Substitutions in a minibinder against an XRE family transcriptional regulator

The target was an XRE family transcriptional regulator, with this sequence: MTDPDDRFGMPDSAFKSARESHGLNSPVFRAGMYVPSRHEVATLSAAKLLPIVVDWMWESPSELIPNNDQISQLRAILLSRPDAAAPEVRELIVACEDYLKV

The starting binder was: NLSPSEEVEKGKRLMNLYGYANPLAISIRLFEQRLEREGEDPEVREAIRILKAKLRSVLEEIERVKAQ

Structure prediction before any mutation:
Amino acid sequence: MTDPDDRFGMPDSAFKSARESHGLNSPVFRAGMYVPSRHEVATLSAAKLLPIVVDWMWESPSELIPNNDQISQLRAILLSRPDAAAPEVRELIVACEDYLKV
Amino acid sequence: NLSPSEEVEKGKRLMNLYGYANPLAISIRLFEQRLEREGEDPEVREAIRILKAKLRSVLEEIERVKAQ
């Protein structure tokens, strides 16, 4: 069921709405329009992945803010990575856990 | 002067900004430590550059919000 190119089930309409509302003109959020795919979370190096995930978690426009189910799925993929023990990946896992507690 | 509801929104904004700044600062330190242990890596160096720019922007926004 889980398509590796899937972006955690984020609907195309959410991207369209965010682009119409924020993506062209928001000085704080201009770069925060990207939601990673499941494949990207599983396979990108930690150096490439960390800026993407941090932007999604904290810099996304309201239409693209991840819900708890999406962050739970993100955490599960991070835990399954071959480098899950690396400090940089552990930091992302901890960030997911902290996000889910609030 | 801010109304009570505006003070609540200011506080929520600051909490979000600190929540953003903390993982940025930690991740920069971790990547810098990785360069020290494992040597030059252009991808890691680029990640540090990106994260430092984001952290600077967040810290500047924190100061702007605090001055409201």

All structures and binding outcomes here were computed, not measured.

Round 1 tried N16H in the binder's first helix, where N16 lay against the target's W58. As far as binding the target went, the substitution was predicted to be beneficial. H16 kept that contact and added a hydrogen bond to the backbone of W58, so its ring may have offered both a flat surface and a well-placed polar group. N16H was carried forward in the running best.

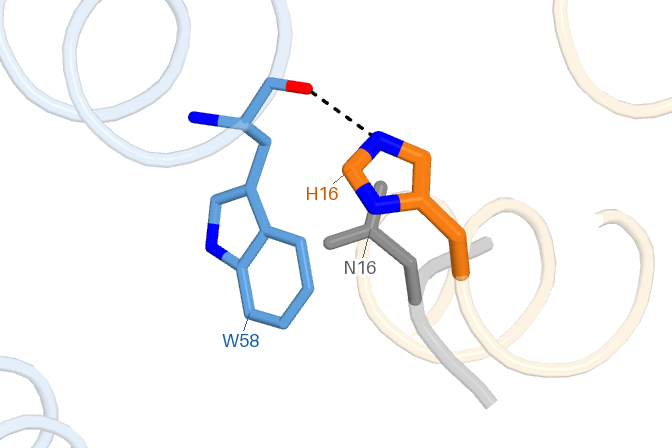
N16H beside the target's W58, with the old side chain in gray, the new one in orange and the target in blue. Here and below, any dashes link polar atoms that lie close in one sampled model; the text counts only contacts that most of the models share.

Round 2 tried S27K, replacing a small first-helix residue that touched the target's L50. The substitution made predicted binding much weaker. The variant could not be placed reliably on the target, possibly because a long, charged lysine did not fit against the hydrophobic leucine. S27 stayed.

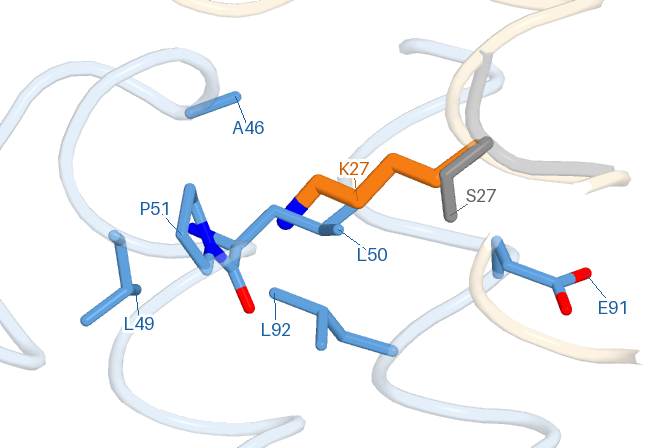
S27K laid onto the earlier design's pose, with the target's A46, L49, L50, P51, E91 and L92.

Round 3 tried A47Y in the second helix, where the binder's A47 met the target's own A47. With tyrosine installed, the design was predicted to be a far inferior binder, and no dependable bound arrangement emerged. Two facing alanines suggest a close approach with little room for an aromatic ring. The alanine was kept.

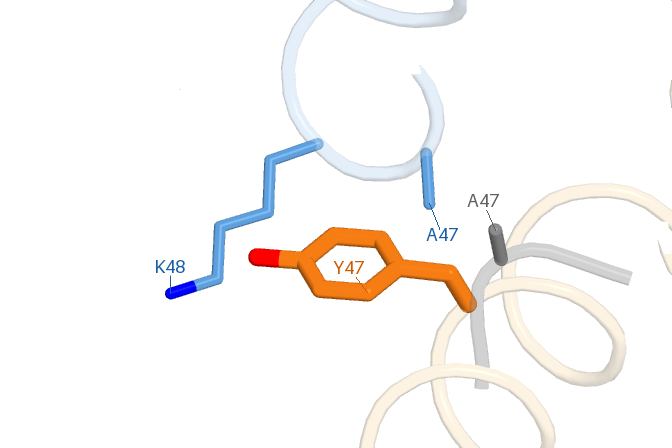
A47Y with the target's A47 and K48.

Round 4 tried G19E, at a first-helix glycine that only grazed the target's W58. The variant's predicted grip on the target tightened greatly. E19 rested against W58, and the binder's P23 gained contact with the target's V54. A side chain here probably covered more of the tryptophan, and replacing glycine may also have steadied the helix. G19E joined the running best.

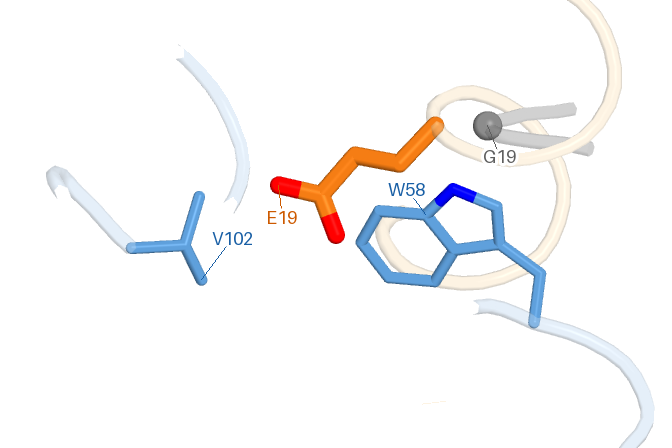
G19E with the target's W58 and V102.

Round 5 tried E43R. In the second helix, E43 hydrogen-bonded to the target's S45, touched its A47 and K48, and formed a salt bridge with that lysine. When the substitution was applied, predicted binding went down sharply, and the complex had no trustworthy placement. Reversing the charge presumably turned attraction to K48 into repulsion. E43 stayed.

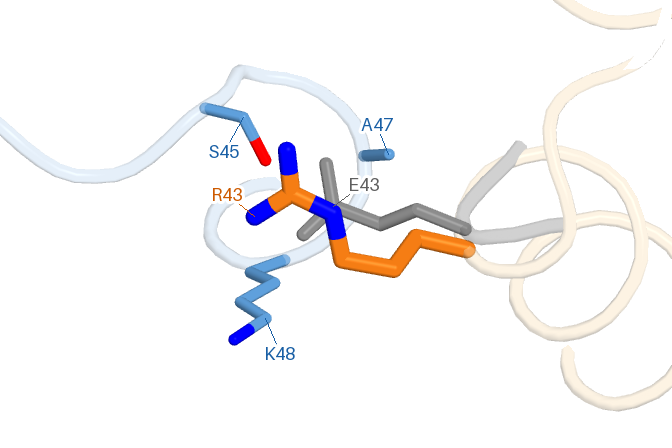
E43R laid onto the earlier design's pose, with the target's S45, A47 and K48.

Round 6 tried H16R, replacing the histidine that touched the target's W58 and hydrogen-bonded to its backbone. For binding the target, this was predicted to be highly detrimental. R16 still lay against W58, but the hydrogen bond was gone, as was the contact between the binder's P23 and the target's V54. The long, charged side chain may have disturbed how the helix sat. H16 was retained.

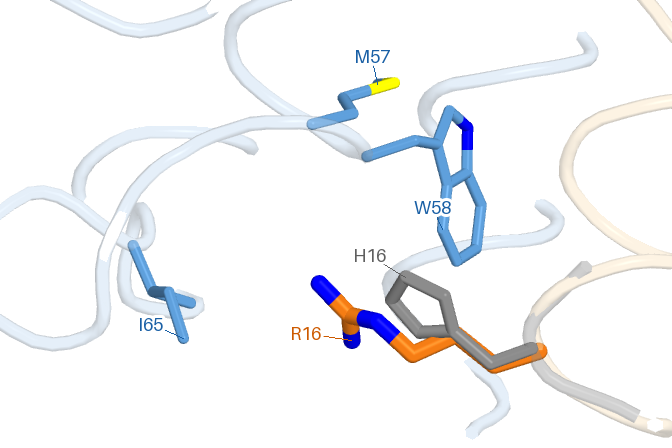
H16R with the target's M57, W58 and I65.

Round 7 tried Y20H. On the first helix, Y20 covered the target's V54, W58 and E59 and hydrogen-bonded to its D55. The substitution left predicted binding essentially no different. H20 held on to W58 and E59 but lost V54 and D55, suggesting that a smaller ring could do much of the job and that the bond to D55 was dispensable. The running best kept Y20.

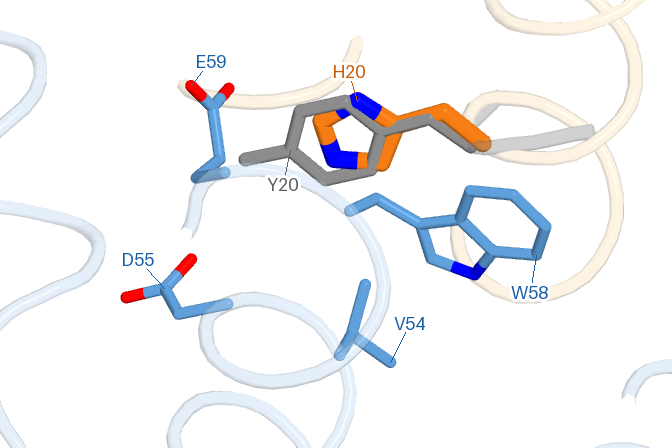
Y20H with the target's V54, D55, W58 and E59.

Round 8 tried P23F, at a first-helix proline that touched the target's V54. With phenylalanine installed, the design was predicted to be a superior binder. F23 reached the target's L50, V54, W58, E91, L92 and A95, a largely hydrophobic patch well suited to a nonpolar ring. Removing a proline may also have helped the helix.

The surrounding contacts shifted too. The binder's Y20 moved its hydrogen bond from the target's D55 to E59, its R34 formed a salt bridge with the target's E88, and its K54 met the target's V54. The binder's L24 and S27 came away from the target's V54 and L50, respectively. P23F entered the running best.

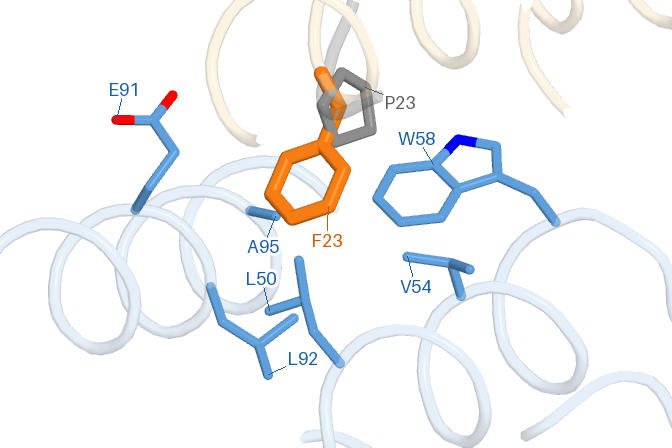
P23F with the target's L50, V54, W58, E91, L92 and A95.

Round 9 tried I26E, where the first helix's I26 leaned on the target's E91. The variant's predicted grip neither tightened nor loosened appreciably. E26 still touched E91 despite their like charges. The binder's S27 gained hydrogen bonds to E91 and contact with the target's L50, while the binder's L30 left the target's E88. These changes may have offset one another, and I26 stayed.

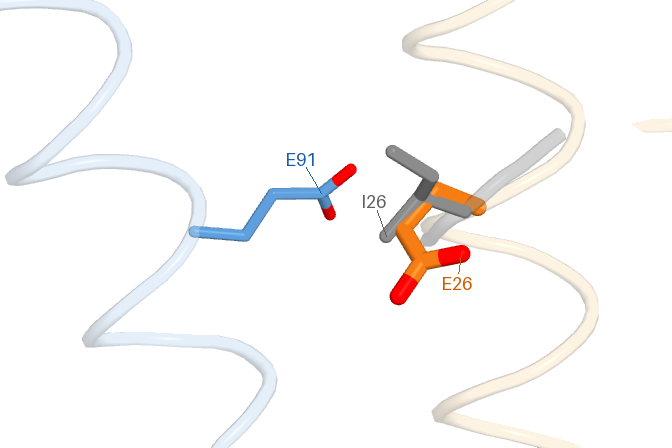
I26E with the target's E91.

Round 10 tried I26R, replacing the same isoleucine beside the target's E91. With this applied, predicted binding stayed about flat. R26 touched E91 and formed a salt bridge with it, while the binder's S27 again met the target's L50 and its L30 lost the target's E88. Since neither charge mattered much, the position was probably exposed enough for water to blunt the interaction. I26 was kept.

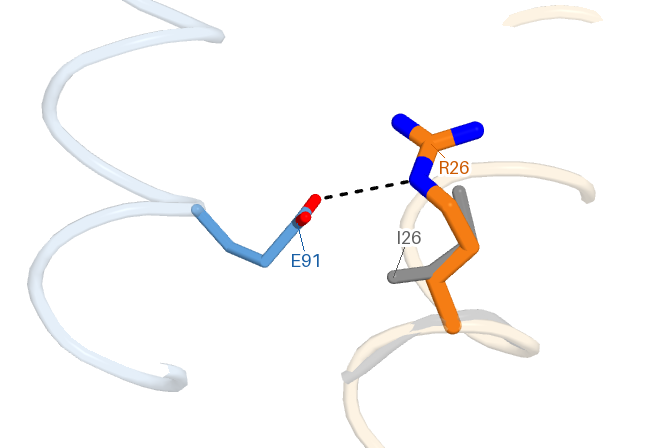
I26R with the target's E91.

Round 11 tried Y20K. By then Y20 lay across the target's V54, W58 and E59, with a hydrogen bond to E59. As far as binding went, the substitution was predicted to be detrimental. K20 touched W58 and E59 and made a salt bridge with the latter, but both it and the binder's K54 lost the target's V54. The charge pair apparently could not replace a ring, which histidine had preserved. Y20 stayed.

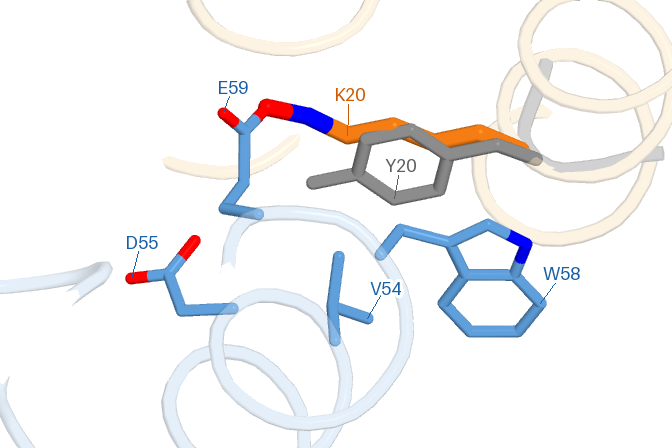
Y20K with the target's V54, D55, W58 and E59.

Round 12 tried H16N, returning the starting residue in place of the histidine that contacted the target's W58 and bonded to its backbone. This made predicted binding little different. N16 touched W58 without the hydrogen bond. The histidine's earlier advantage seemed to matter less with E19 and F23 present, which also suggests that arginine had cost more than that bond alone. H16 remained.

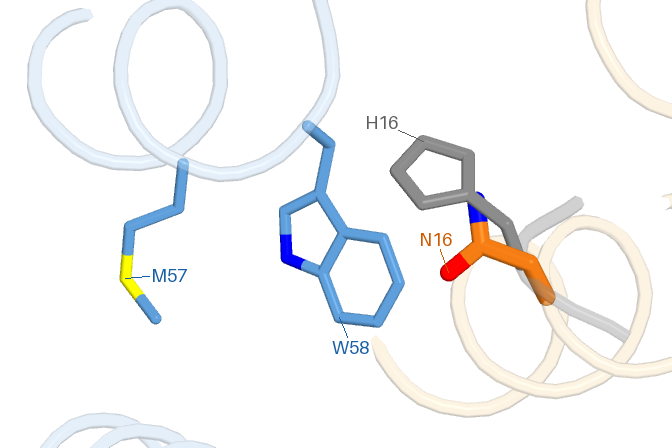
H16N with the target's M57 and W58.

Round 13 tried Y20V, again replacing the tyrosine that spanned the target's V54, W58 and E59. With valine installed, the design was predicted to be an inferior binder. V20 reached only W58, and although the binder's L24 picked up the target's V54, its K54 lost that contact. A short, branched side chain probably covered too little of the surface that a ring could reach. Y20 was retained.

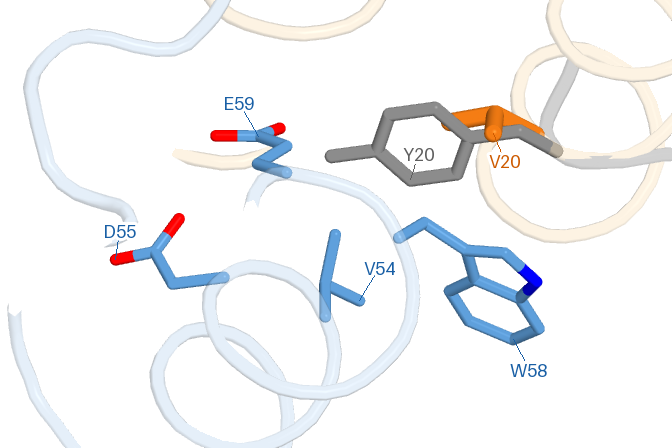
Y20V with the target's V54, D55, W58 and E59.

Round 14 tried E19H, at a glutamate that by then only brushed the target's W58. The variant's grip was predicted to be neither notably tighter nor looser. H19 made fuller contact with W58 to no clear benefit. The earlier gain at this position may therefore have come from replacing glycine more than from glutamate's charge. E19 stayed.

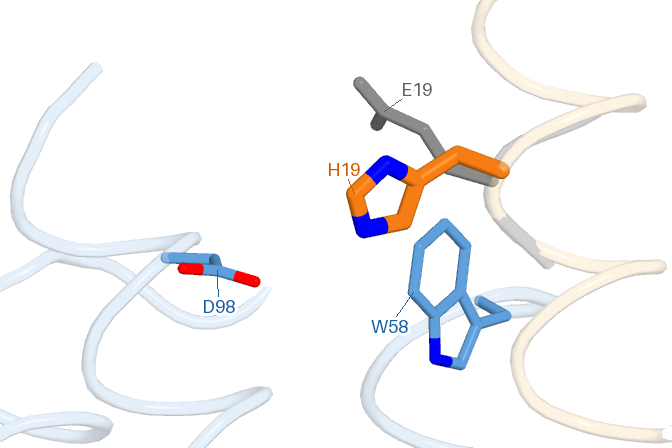
E19H with the target's W58 and D98.

Round 15 tried F23V, replacing the ring that contacted the target's L50, V54, W58, E91, L92 and A95. When it was applied, predicted binding stayed roughly flat. V23 touched only W58, and the binder's L30 and K54 also lost contacts, while its S27 regained the target's L50. The contacts do not explain this tolerance, though a nonpolar residue other than proline may have been enough. F23 was kept.

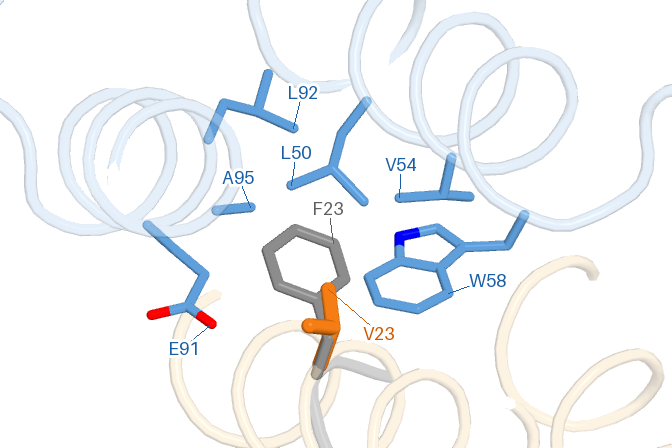
F23V with the target's L50, V54, W58, E91, L92 and A95.

Round 16 tried K54F in the second helix, where K54 touched the target's P51 and V54 and formed a salt bridge with its D55. For binding, the substitution was predicted to be detrimental. F54 lay against V54 and D55 but could not pair with the aspartate's charge, a likely cause of the decline. The binder's H16 also lost its hydrogen bond, and its F23 and F31 lost the target's L50 and A46, respectively. K54 stayed.

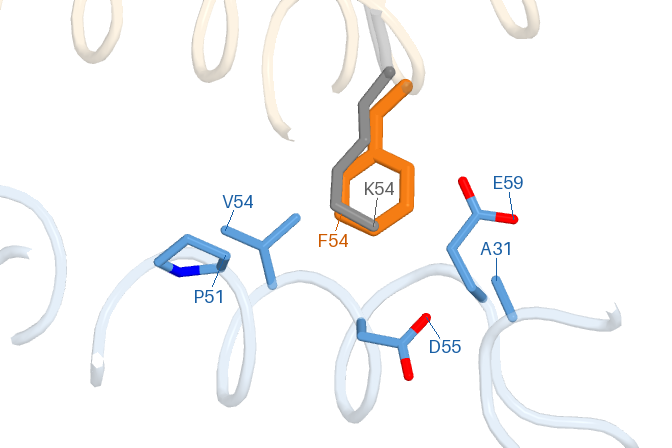
K54F with the target's A31, P51, V54, D55 and E59.

Round 17 tried L51K, at a second-helix leucine resting on the target's L50. The substitution made predicted binding far weaker, and the variant's position on the target was left uncertain. As with S27K, the likely problem was a charge pressed against a hydrophobic surface. L51 was retained.

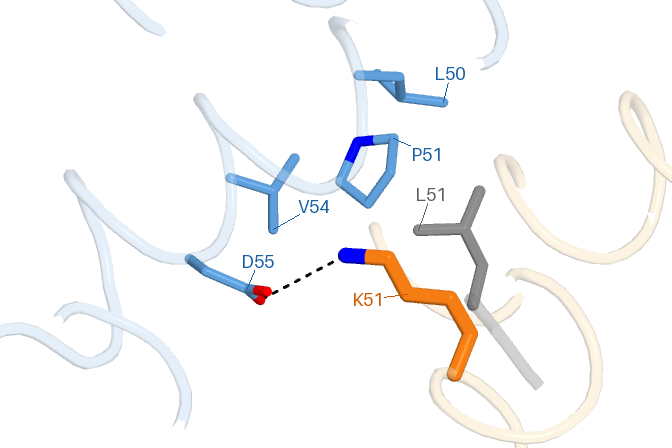
L51K with the target's L50, P51, V54 and D55.

Round 18 tried F23N, again replacing the phenylalanine in the patch around the target's L50, V54, W58 and L92. With asparagine installed, the design was predicted to be an inferior binder. N23 only skimmed the target's W58, E91 and A95. Because the similarly sized valine had been tolerated, polarity was a likelier cause than lost bulk. F23 stayed.

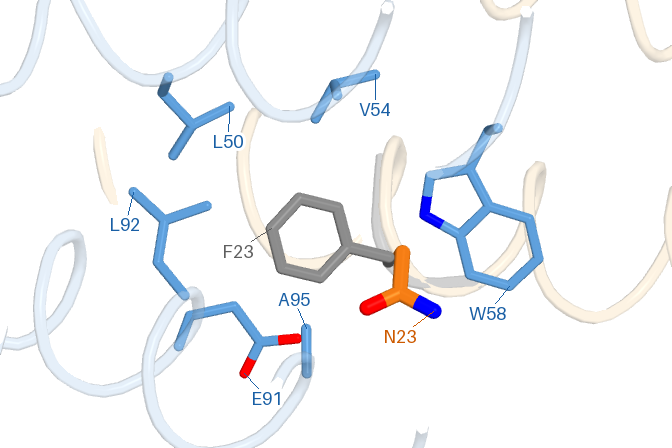
F23N with the target's L50, V54, W58, E91, L92 and A95.

Round 19 tried F31L, where the first helix's F31 contacted the target's A46, A47, L50 and E88. The predicted grip neither tightened nor loosened to speak of. L31 kept L50 and E88 but lost both alanines, and the binder's L30 and L51 came away from the target's E88 and L50, respectively. A smaller hydrophobic side chain apparently sufficed. The running best kept F31.

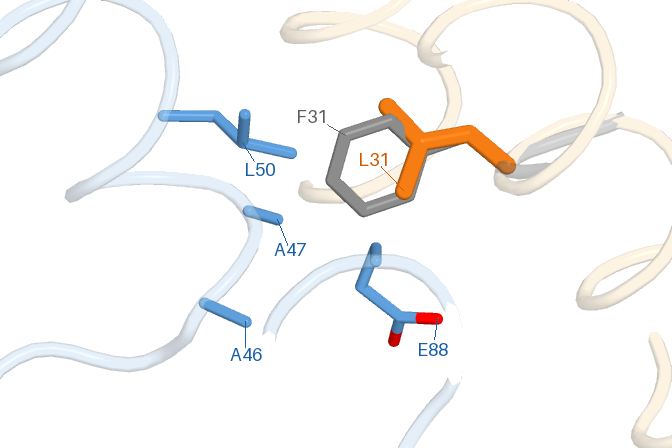
F31L with the target's A46, A47, L50 and E88.

The best design overall was the one from round 8, carrying N16H, G19E and P23F. It was predicted to bind far better than the starting design, with a confidently modelled interface. Its sequence was: NLSPSEEVEKGKRLMHLYEYANFLAISIRLFEQRLEREGEDPEVREAIRILKAKLRSVLEEIERVKAQ

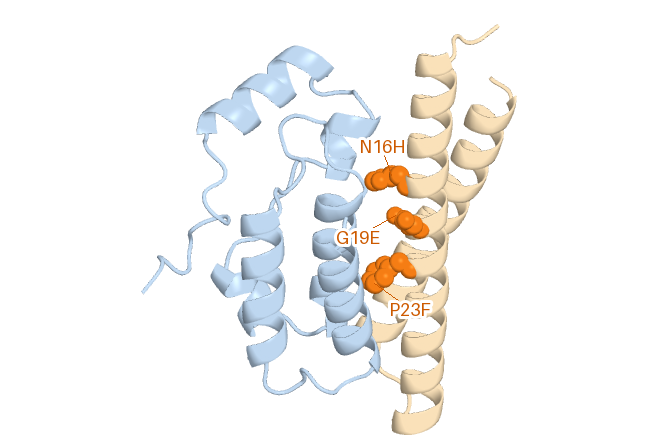
The whole final complex, with the target in pale blue, the binder in pale orange and the side chains that differ from the start as orange spheres.

The predictions favored a binder that covered the target's hydrophobic stretch from L50 through V54 to W58. On the binder, that meant a ring at position 20, a nonpolar residue at 23 (phenylalanine, or valine about equally), phenylalanine or leucine at 31, and leucine at 51. Near the target's W58, they favored glutamate or histidine over glycine at binder position 19, and histidine at 16, where asparagine did as well in the improved design. They also favored keeping the binder's E43 opposite the target's K48, and its K54 opposite the target's D55. Binder position 26 accepted either charge.

The predictions disfavored lysine at binder positions 27 and 51 beside the target's L50, a bulky ring at 47, arginine at 16 or 43, and phenylalanine at 54. Proline or asparagine at 23 and lysine or valine at 20 also fared worse. New salt bridges to the target's E59 and E91 brought no predicted gain.